Side-chain swaps in a nanobody against a DUF1858 domain-containing protein

The target is a DUF1858 domain-containing protein from Tissierellia: MKLEKSTKIGELVEKYPEVKNFLKTLSPEYSNLDNPELFAMMKDIATLEMVAIKGGFEFDELKEKLENFINA

Starting nanobody (both chains are numbered sequentially, without an antibody scheme): QVQLQESGGGLVQPGGSLRLSCAASGFTFGDYDMSWVRQAPGEGREWVSYILKVRDYPYYADSVKGRFTIARDNVKNTLYLLMDSLKSDDTAVYYCARIILFGQLTPGDPDPIVWGQGTQVTVSS

Here is the predicted structure of the unmutated complex.
Amino acid sequence: MKLEKSTKIGELVEKYPEVKNFLKTLSPEYSNLDNPELFAMMKDIATLEMVAIKGGFEFDELKEKLENFINA
Amino acid sequence: QVQLQESGGGLVQPGGSLRLSCAASGFTFGDYDMSWVRQAPGEGREWVSYILKVRDYPYYADSVKGRFTIARDNVKNTLYLLMDSLKSDDTAVYYCARIILFGQLTPGDPDPIVWGQGTQVTVSS
């Protein structure tokens, strides 16, 4: 899938379930990413732009890391 | 003690406007993301709007985009939802929520979501 700033985290994780655990390895800011109540609420709100901001990444930096992971 | 108190709900005709307020206390308001979530009778909770602590950047559900505006005042510790062009489908209890998005929880902040009590919005002719 194409990763854009507006891509929702729920859409990405549905297609690539291992992304949840991968993101947790990138920053302590993602340590509670798989909390069931939070993820259920946020899966259709949280964009990759928001995820990048939360982890302290530039969007293109996070996009590259995610693309490398899902294409490996 | 974290507290969120919503106000500003009421009965309004279709096409009308309301401003909801959420008074926050017991935490450093500007350090958290905040959200508005609504629940219509017999339905699950539906997110409406989200505001990041960083840059106060807003996000909206498609169903309200262009009609609702989220804002916060970090001096008054108050979150707002400005609702214009209200429709009957907007009828719901509206909740304010404090969010710890994905980050590590602590014993002092053990809940990733803290909910307010809710304020009723009814849009009826």

All structures and effects on binding described here are computed, not measured.

Round 1. F102E replaces a binder CDR3 phenylalanine that lies against target Leu33, Leu38 and Ala46 and forms backbone hydrogen bonds with Ser31 and Asn32. If this swap goes ahead, the starting design is predicted to be the better binder, so it remains the template for further swaps. The variant cannot be placed reliably on the target, plausibly because a carboxylate is costly to bury among nonpolar side chains.

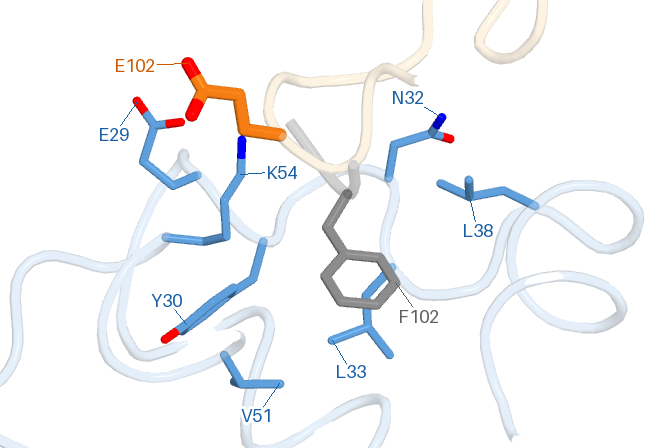
F102E overlaid on the earlier pose, with the old side chain gray, the new one orange and target residues, including Leu33 and Leu38, blue. Here and below, any dashes link polar atoms that lie close in one sampled model; the discussion ignores those that don't recur across predictions.

Round 2. K53D/L101F changes binder Lys53, a CDR2 residue near the similarly charged target Lys54, and CDR3 Leu101, which touches target Met42 and Lys54. The pair raises predicted affinity, and the variant becomes the template. Asp53 forms a salt bridge with target Lys54, while Phe101 reaches target Leu33, Leu38, Phe39 and Met42. Turning repulsion into attraction and covering more hydrophobic surface may both contribute.

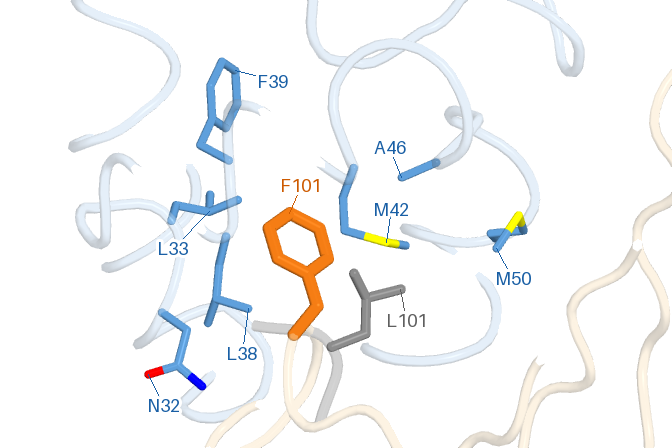
L101F beside target Leu33, Leu38, Phe39 and Met42.

Round 3. L52E/D53S/G103L alters Leu52, which rests on target Met50, Ile53 and Lys54, the salt-bridging Asp53, and Gly103, whose backbone bonds to target Glu29 and Asn32. The mutant is expected to bind less avidly than the template. Glu52 retains only target Met50, the salt bridge disappears, and Leu103 loses the bond to target Asn32. Any of these losses could account for the decline.

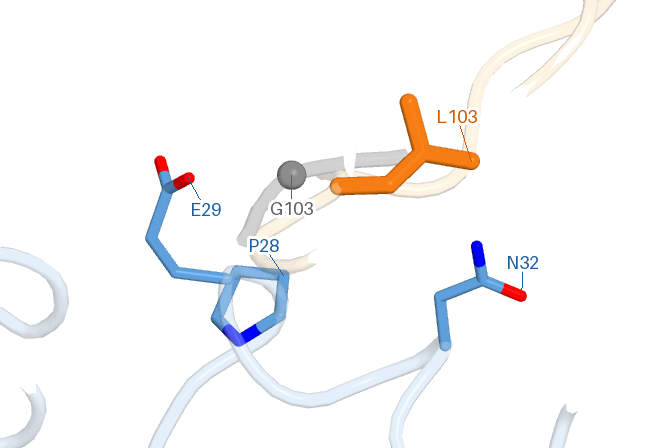
G103L beside target Pro28, Glu29 and Asn32.

Round 4. I100V/F102A/G103S falls within CDR3, where the Ile100 and Gly103 backbones bond to the target's Glu29–Asn32 loop and Phe102 now contacts target Tyr30, Ala46, Met50, Val51 and Lys54. The modelled interaction suffers. Val100 keeps its bond, but Ala102 engages only target Glu29 and Ser103 merely grazes the loop. Removing the ring probably deprives CDR3 of a hydrophobic anchor, although that swap is not isolated.

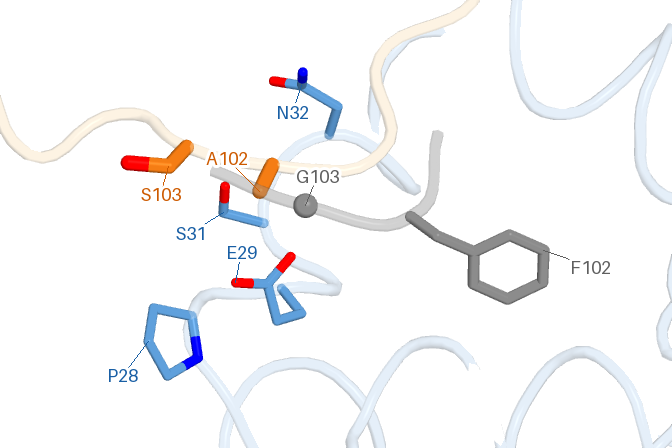
F102A/G103S near target Glu29, Ser31 and Asn32, with the old binder overlaid on the new pose.

Round 5. F101V/L105Q replaces the ring lying against target Leu33, Leu38, Phe39 and Met42, along with a CDR3 leucine that brushes target Asn32. With these swaps made, the template is predicted to remain the better binder. Gln105 settles against target Asn32, but Val101 reaches only target Leu38 and Met42, suggesting that valine is too short for this patch.

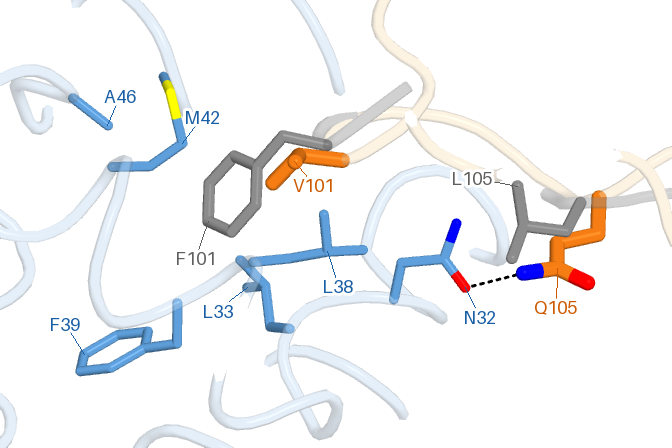
F101V/L105Q with target Asn32, Leu33, Leu38 and Met42.

Round 6. I100M/P112S changes Ile100, backbone-bonded to target Asn32, and CDR3 Pro112, which touches target Leu38. The swaps leave computed affinity about the same, and the template is kept. Met100 makes no lasting contact, whereas Ser112 bonds to target Asn32 and still touches Leu38. Binder Phe101 shifts toward target Ala46, Met50 and Val51. Gains and losses may roughly cancel.

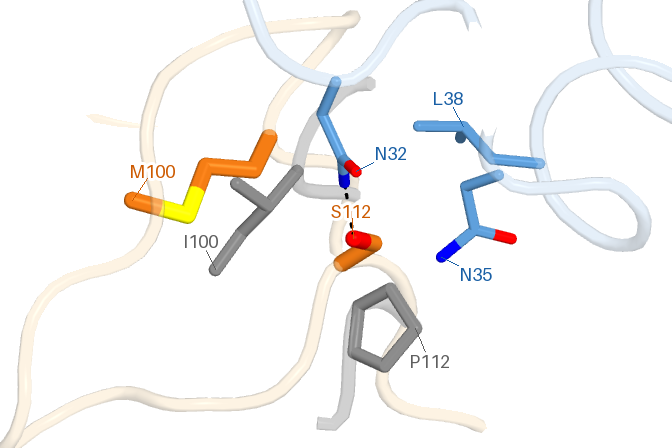
I100M/P112S with target Asn32, Asn35 and Leu38.

Round 7. Y57H/F101M/G103T alters CDR2 Tyr57, which hydrogen-bonds to target Glu49 and touches Met50 and Ile53, as well as Phe101 on the hydrophobic patch and Gly103 on the target loop. By prediction, the mutant should bind less avidly than the template. His57 disengages, Met101 misses target Leu33 and Phe39, and Thr103 loses the bond to target Asn32, so the cost may be shared.

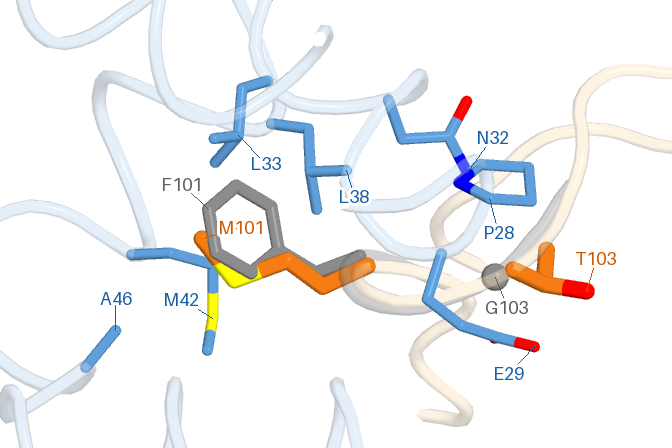
F101M/G103T with target Glu29, Asn32, Leu38 and Met42.

Round 8. R55G/F101Y/D111Q changes CDR2 Arg55, which leans on target Ile53; Phe101, which meets target Leu33, Leu38, Phe39 and Met42; and CDR3 Asp111, which has no stable partner on the target. The predicted interaction benefits, and this variant becomes the template. Tyr101 hydrogen-bonds to the target Leu33 backbone and trades Phe39 for Asn32, while Gly55 and Gln111 make no persistent contact. The contacts do not reveal which swap helps; altered loop flexibility or charge could be responsible.

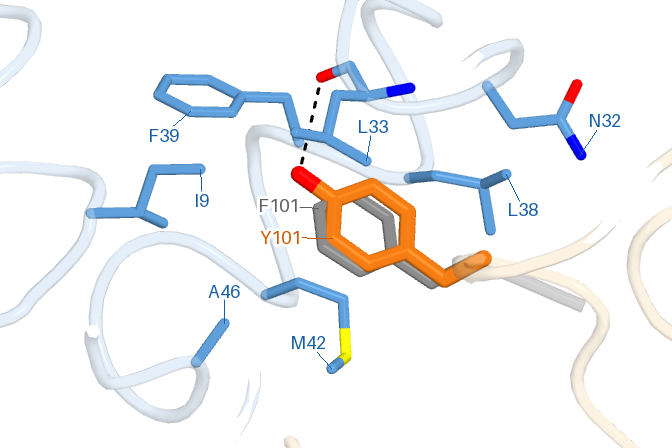
F101Y among target Asn32, Leu33, Leu38 and Met42.

Round 9. Y59T/G103K/I113V replaces CDR2 Tyr59, which bonds to target Glu49 and covers Thr47 and Met50, the loop-binding Gly103, and CDR3 Ile113, which touches target Leu38. If these swaps go ahead, the template is expected to be the better binder. Thr59 and Val113 scarcely reach the target, and Lys103 keeps only the backbone bond to target Glu29. The shortened side chains probably loosen the fit.

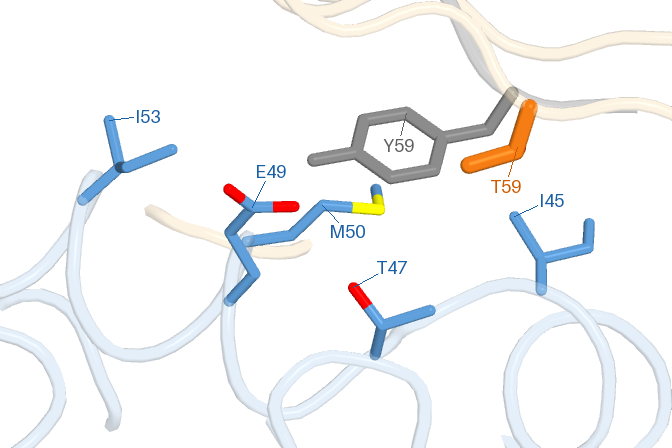
Y59T near target Thr47, Glu49 and Met50.

Round 10. Y101S/F102A exchanges Tyr101, in contact with target Asn32, Leu33, Leu38 and Met42, and Phe102, in contact with target Tyr30, Leu33, Met50, Val51 and Lys54. The pair lowers predicted affinity sharply. Ser101 hardly engages, Ala102 touches only target Glu29, and binder Gly103 loses its backbone bonds. The rings apparently both bury hydrophobic surface and hold CDR3 in register with the target loop.

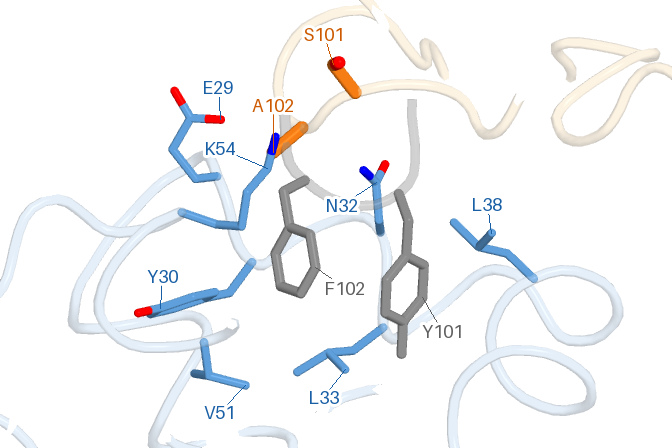
Y101S/F102A with target Glu29, Tyr30, Leu33, Leu38 and Lys54.

Round 11. Y59G/Y101I replaces one tyrosine lying over target Thr47, Glu49 and Met50 and another bonded to the target Leu33 backbone. The mutant is predicted to bind far less avidly than the template. Gly59 makes only glancing contact, while Ile101 retains target Leu33, Leu38 and Met42 without the hydrogen bond. Giving up broad aromatic surfaces in both CDR2 and CDR3 may explain the size of the drop.

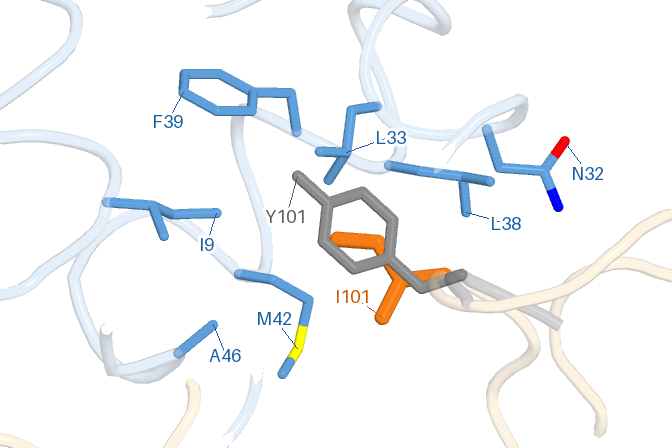
Y101I among target Leu33, Leu38 and Met42.

Round 12. Y57K/Y101L/F102Y changes Tyr57, now resting on target Ile53, and the adjacent CDR3 rings that cover the surface around target Leu33, Met42 and Val51. The computed interaction suffers greatly. Lys57 gains a salt bridge with target Glu49, but Leu101 retains only target Met42, and Tyr102 leaves target Leu33, Met50 and Val51. A new ion pair seems unable to repay so much lost nonpolar contact.

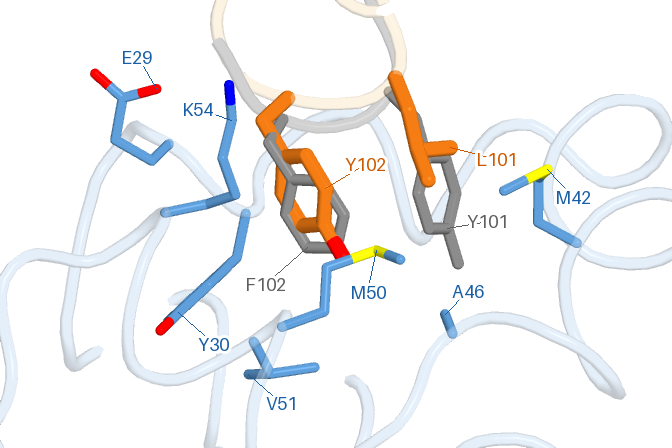
Y101L/F102Y with target Glu29, Tyr30, Met42 and Lys54.

Round 13. F102Y/G103L/L105I alters Phe102, set among target Tyr30, Leu33, Met50, Val51 and Lys54; Gly103, bonded to target Glu29 and Asn32; and Leu105, which skims that asparagine. With these swaps in place, the template is predicted to stay ahead. Tyr102 loses target Leu33 and Val51, and both Leu103 and Ile105 part from target Asn32. The added hydroxyl may suit the nonpolar site poorly, though bulk at binder position 103 could also matter.

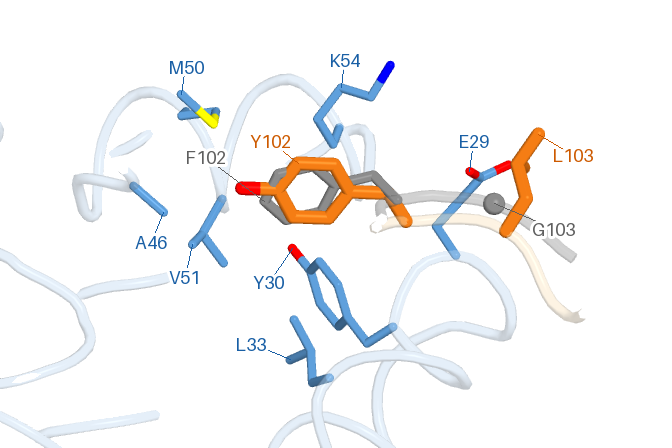
F102Y/G103L with target Glu29, Tyr30, Leu33 and Val51.

Round 14. V54I/I100L changes binder Val54, a CDR2 residue just within reach of target Ile53, and Ile100, whose backbone bonds to target Asn32. The swaps keep predicted affinity essentially unchanged and are not carried forward. Both new residues reproduce the old contacts, presumably because neither a marginal touch nor a backbone bond depends much on aliphatic shape.

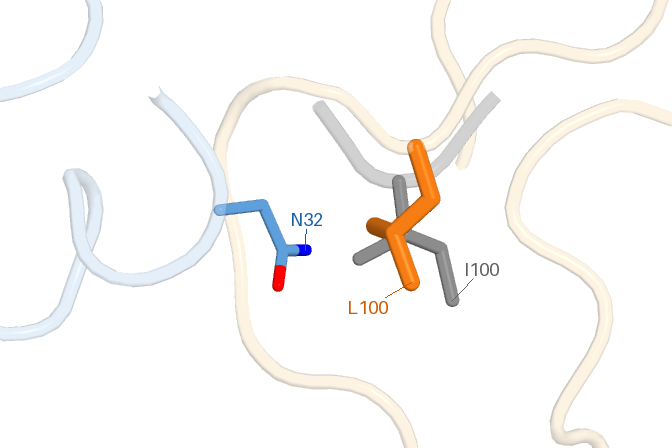
I100L beside target Asn32.

Round 15. Y50I/Y57L/Y59N replaces the CDR2 tyrosines that contact, respectively, target Met42, Ile45 and Met50; Ile53; and Thr47, Glu49 and Met50. The mutant is expected to bind less avidly than the template. Ile50 keeps the same partners, Leu57 moves to target Glu49 and Met50, and Asn59 bonds to the target Ile45 backbone instead of Glu49. The contacts alone explain little, but smaller side chains may cover this surface less completely.

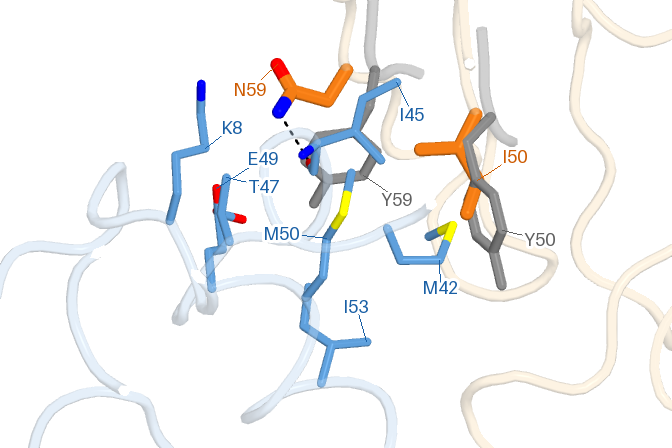
Y50I/Y59N with target Met42, Ile45, Glu49 and Met50.

Round 16. Y57Q/Y101G/Q104T alters Tyr57 on target Ile53, Tyr101 on the patch around target Leu38, and CDR3 Gln104, which brushes target Pro28 and Ser31. The modelled interaction suffers. Gln57 and Gly101 make only faint contact, while Thr104 gains a backbone hydrogen bond with target Glu29. Binder Phe102 shifts toward target Met42 and Ala46, perhaps compensating only partly for the missing ring.

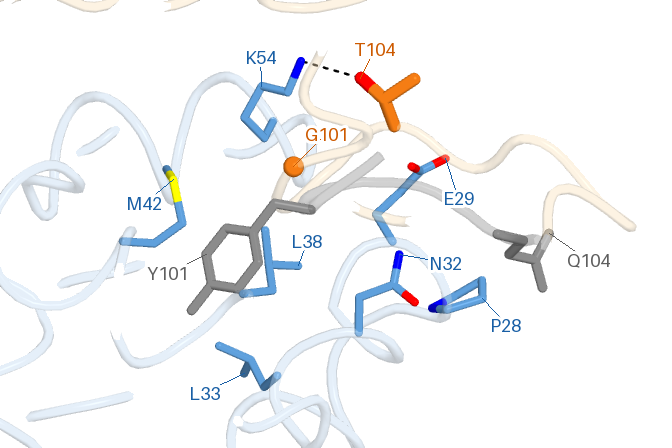
Y101G/Q104T with target Glu29, Asn32, Leu38 and Met42.

Round 17. Y101F removes the hydroxyl from a residue that touches target Asn32, Leu33, Leu38 and Met42 and bonds to the Leu33 backbone. If this swap goes ahead, the template is predicted to be outperformed, so the variant replaces it. Phe101 now lies against target Met42, Ala46, Met50, Val51 and Lys54, where a ring without a polar tip is probably easier to bury. Since this reversal helps, the gain in round 8 likely comes from R55G, D111Q or both.

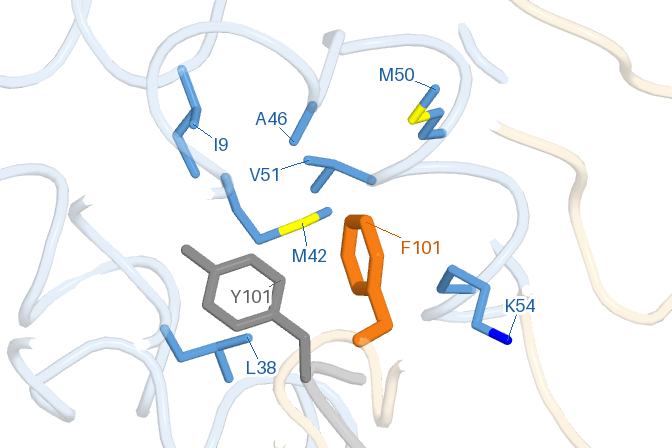
Y101F among target Met42, Ala46, Met50, Val51 and Lys54.

Round 18. F101L restores the starting residue in place of the ring contacting target Met42, Ala46, Met50, Val51 and Lys54. The swap lowers predicted affinity. Leu101 sits instead by target Leu33, Leu38 and Met42. This isolated change suggests that hydrophobicity alone is insufficient and that the larger, flat ring fills the site better.

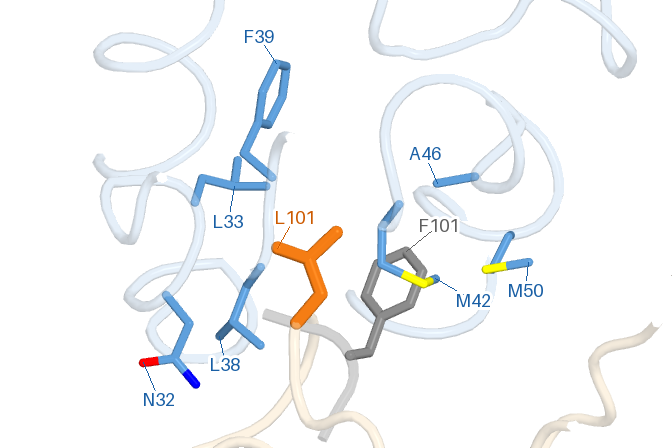
F101L among target Leu33, Leu38, Met42 and Met50.

Round 19. Y50W/Y57L/F102K changes Tyr50 on target Met42, Ile45 and Met50; Tyr57 on target Glu49 and Ile53; and Phe102, now surrounded by target Tyr30, Asn32, Leu33, Leu38, Phe39 and Met42. The mutant is predicted to bind far less avidly than the template. Trp50 trades target Ile45 for Met41, and Leu57 keeps only target Ile53. Lys102 forms a salt bridge with target Glu29, which loses its backbone bond to binder Gly103. Vacating the hydrophobic site is a likely cost, though the other swaps may contribute.

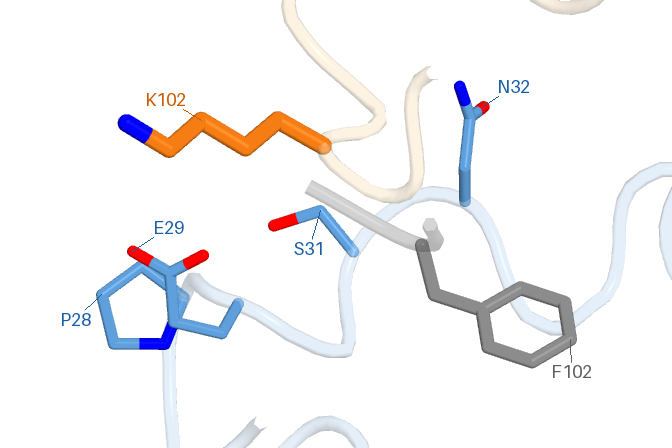
F102K near target Glu29, Ser31 and Asn32, with the old binder overlaid on the new pose.

The best design is the round 17 variant, which carries K53D/R55G/L101F/D111Q, has a confidently modelled interface and is predicted to bind far better than the start: QVQLQESGGGLVQPGGSLRLSCAASGFTFGDYDMSWVRQAPGEGREWVSYILDVGDYPYYADSVKGRFTIARDNVKNTLYLLMDSLKSDDTAVYYCARIIFFGQLTPGDPQPIVWGQGTQVTVSS

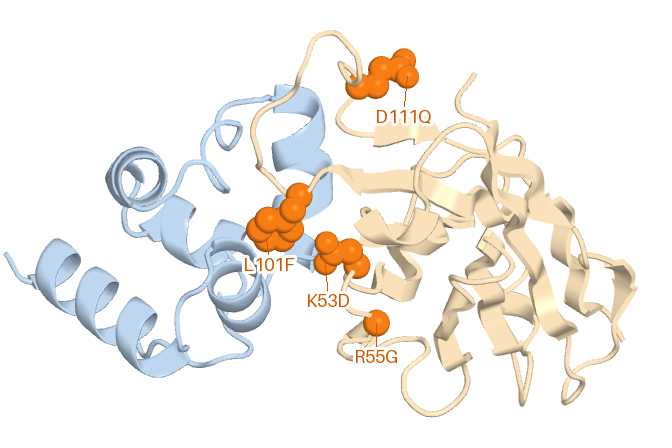
The final complex, with the target pale blue, the binder pale orange and side chains that differ from the start as orange spheres.

The predictions favor phenylalanines at binder positions 101 and 102, together covering the hydrophobic surface formed by target Leu33, Leu38, Phe39, Met42, Ala46, Met50 and Val51. At 101, phenylalanine beats both tyrosine and leucine in single swaps. Every variant replacing Phe102 or Gly103, whose backbones pair with the target's Glu29–Asn32 loop, fares worse, although the glycine is never changed alone.

In CDR2, the predictions favor aspartate at 53, which joins binder Asp33 in pairing with target Lys54. They also favor retaining binder Tyr50, Leu52, Tyr57 and Tyr59 over target Ile45, Glu49, Met50 and Ile53, though all the CDR2 evidence comes from combined swaps. Binder Trp47, Ile99, Pro112, Ile113 and Trp115 complete the nonpolar contact around target Leu38, Met41 and Ile45, while binder positions 54 and 100 tolerate similar hydrophobic residues. The changes to avoid are shrinking the aromatic side chains and placing polar or charged groups at 101 or 102, even when they offer a new hydrogen bond or salt bridge.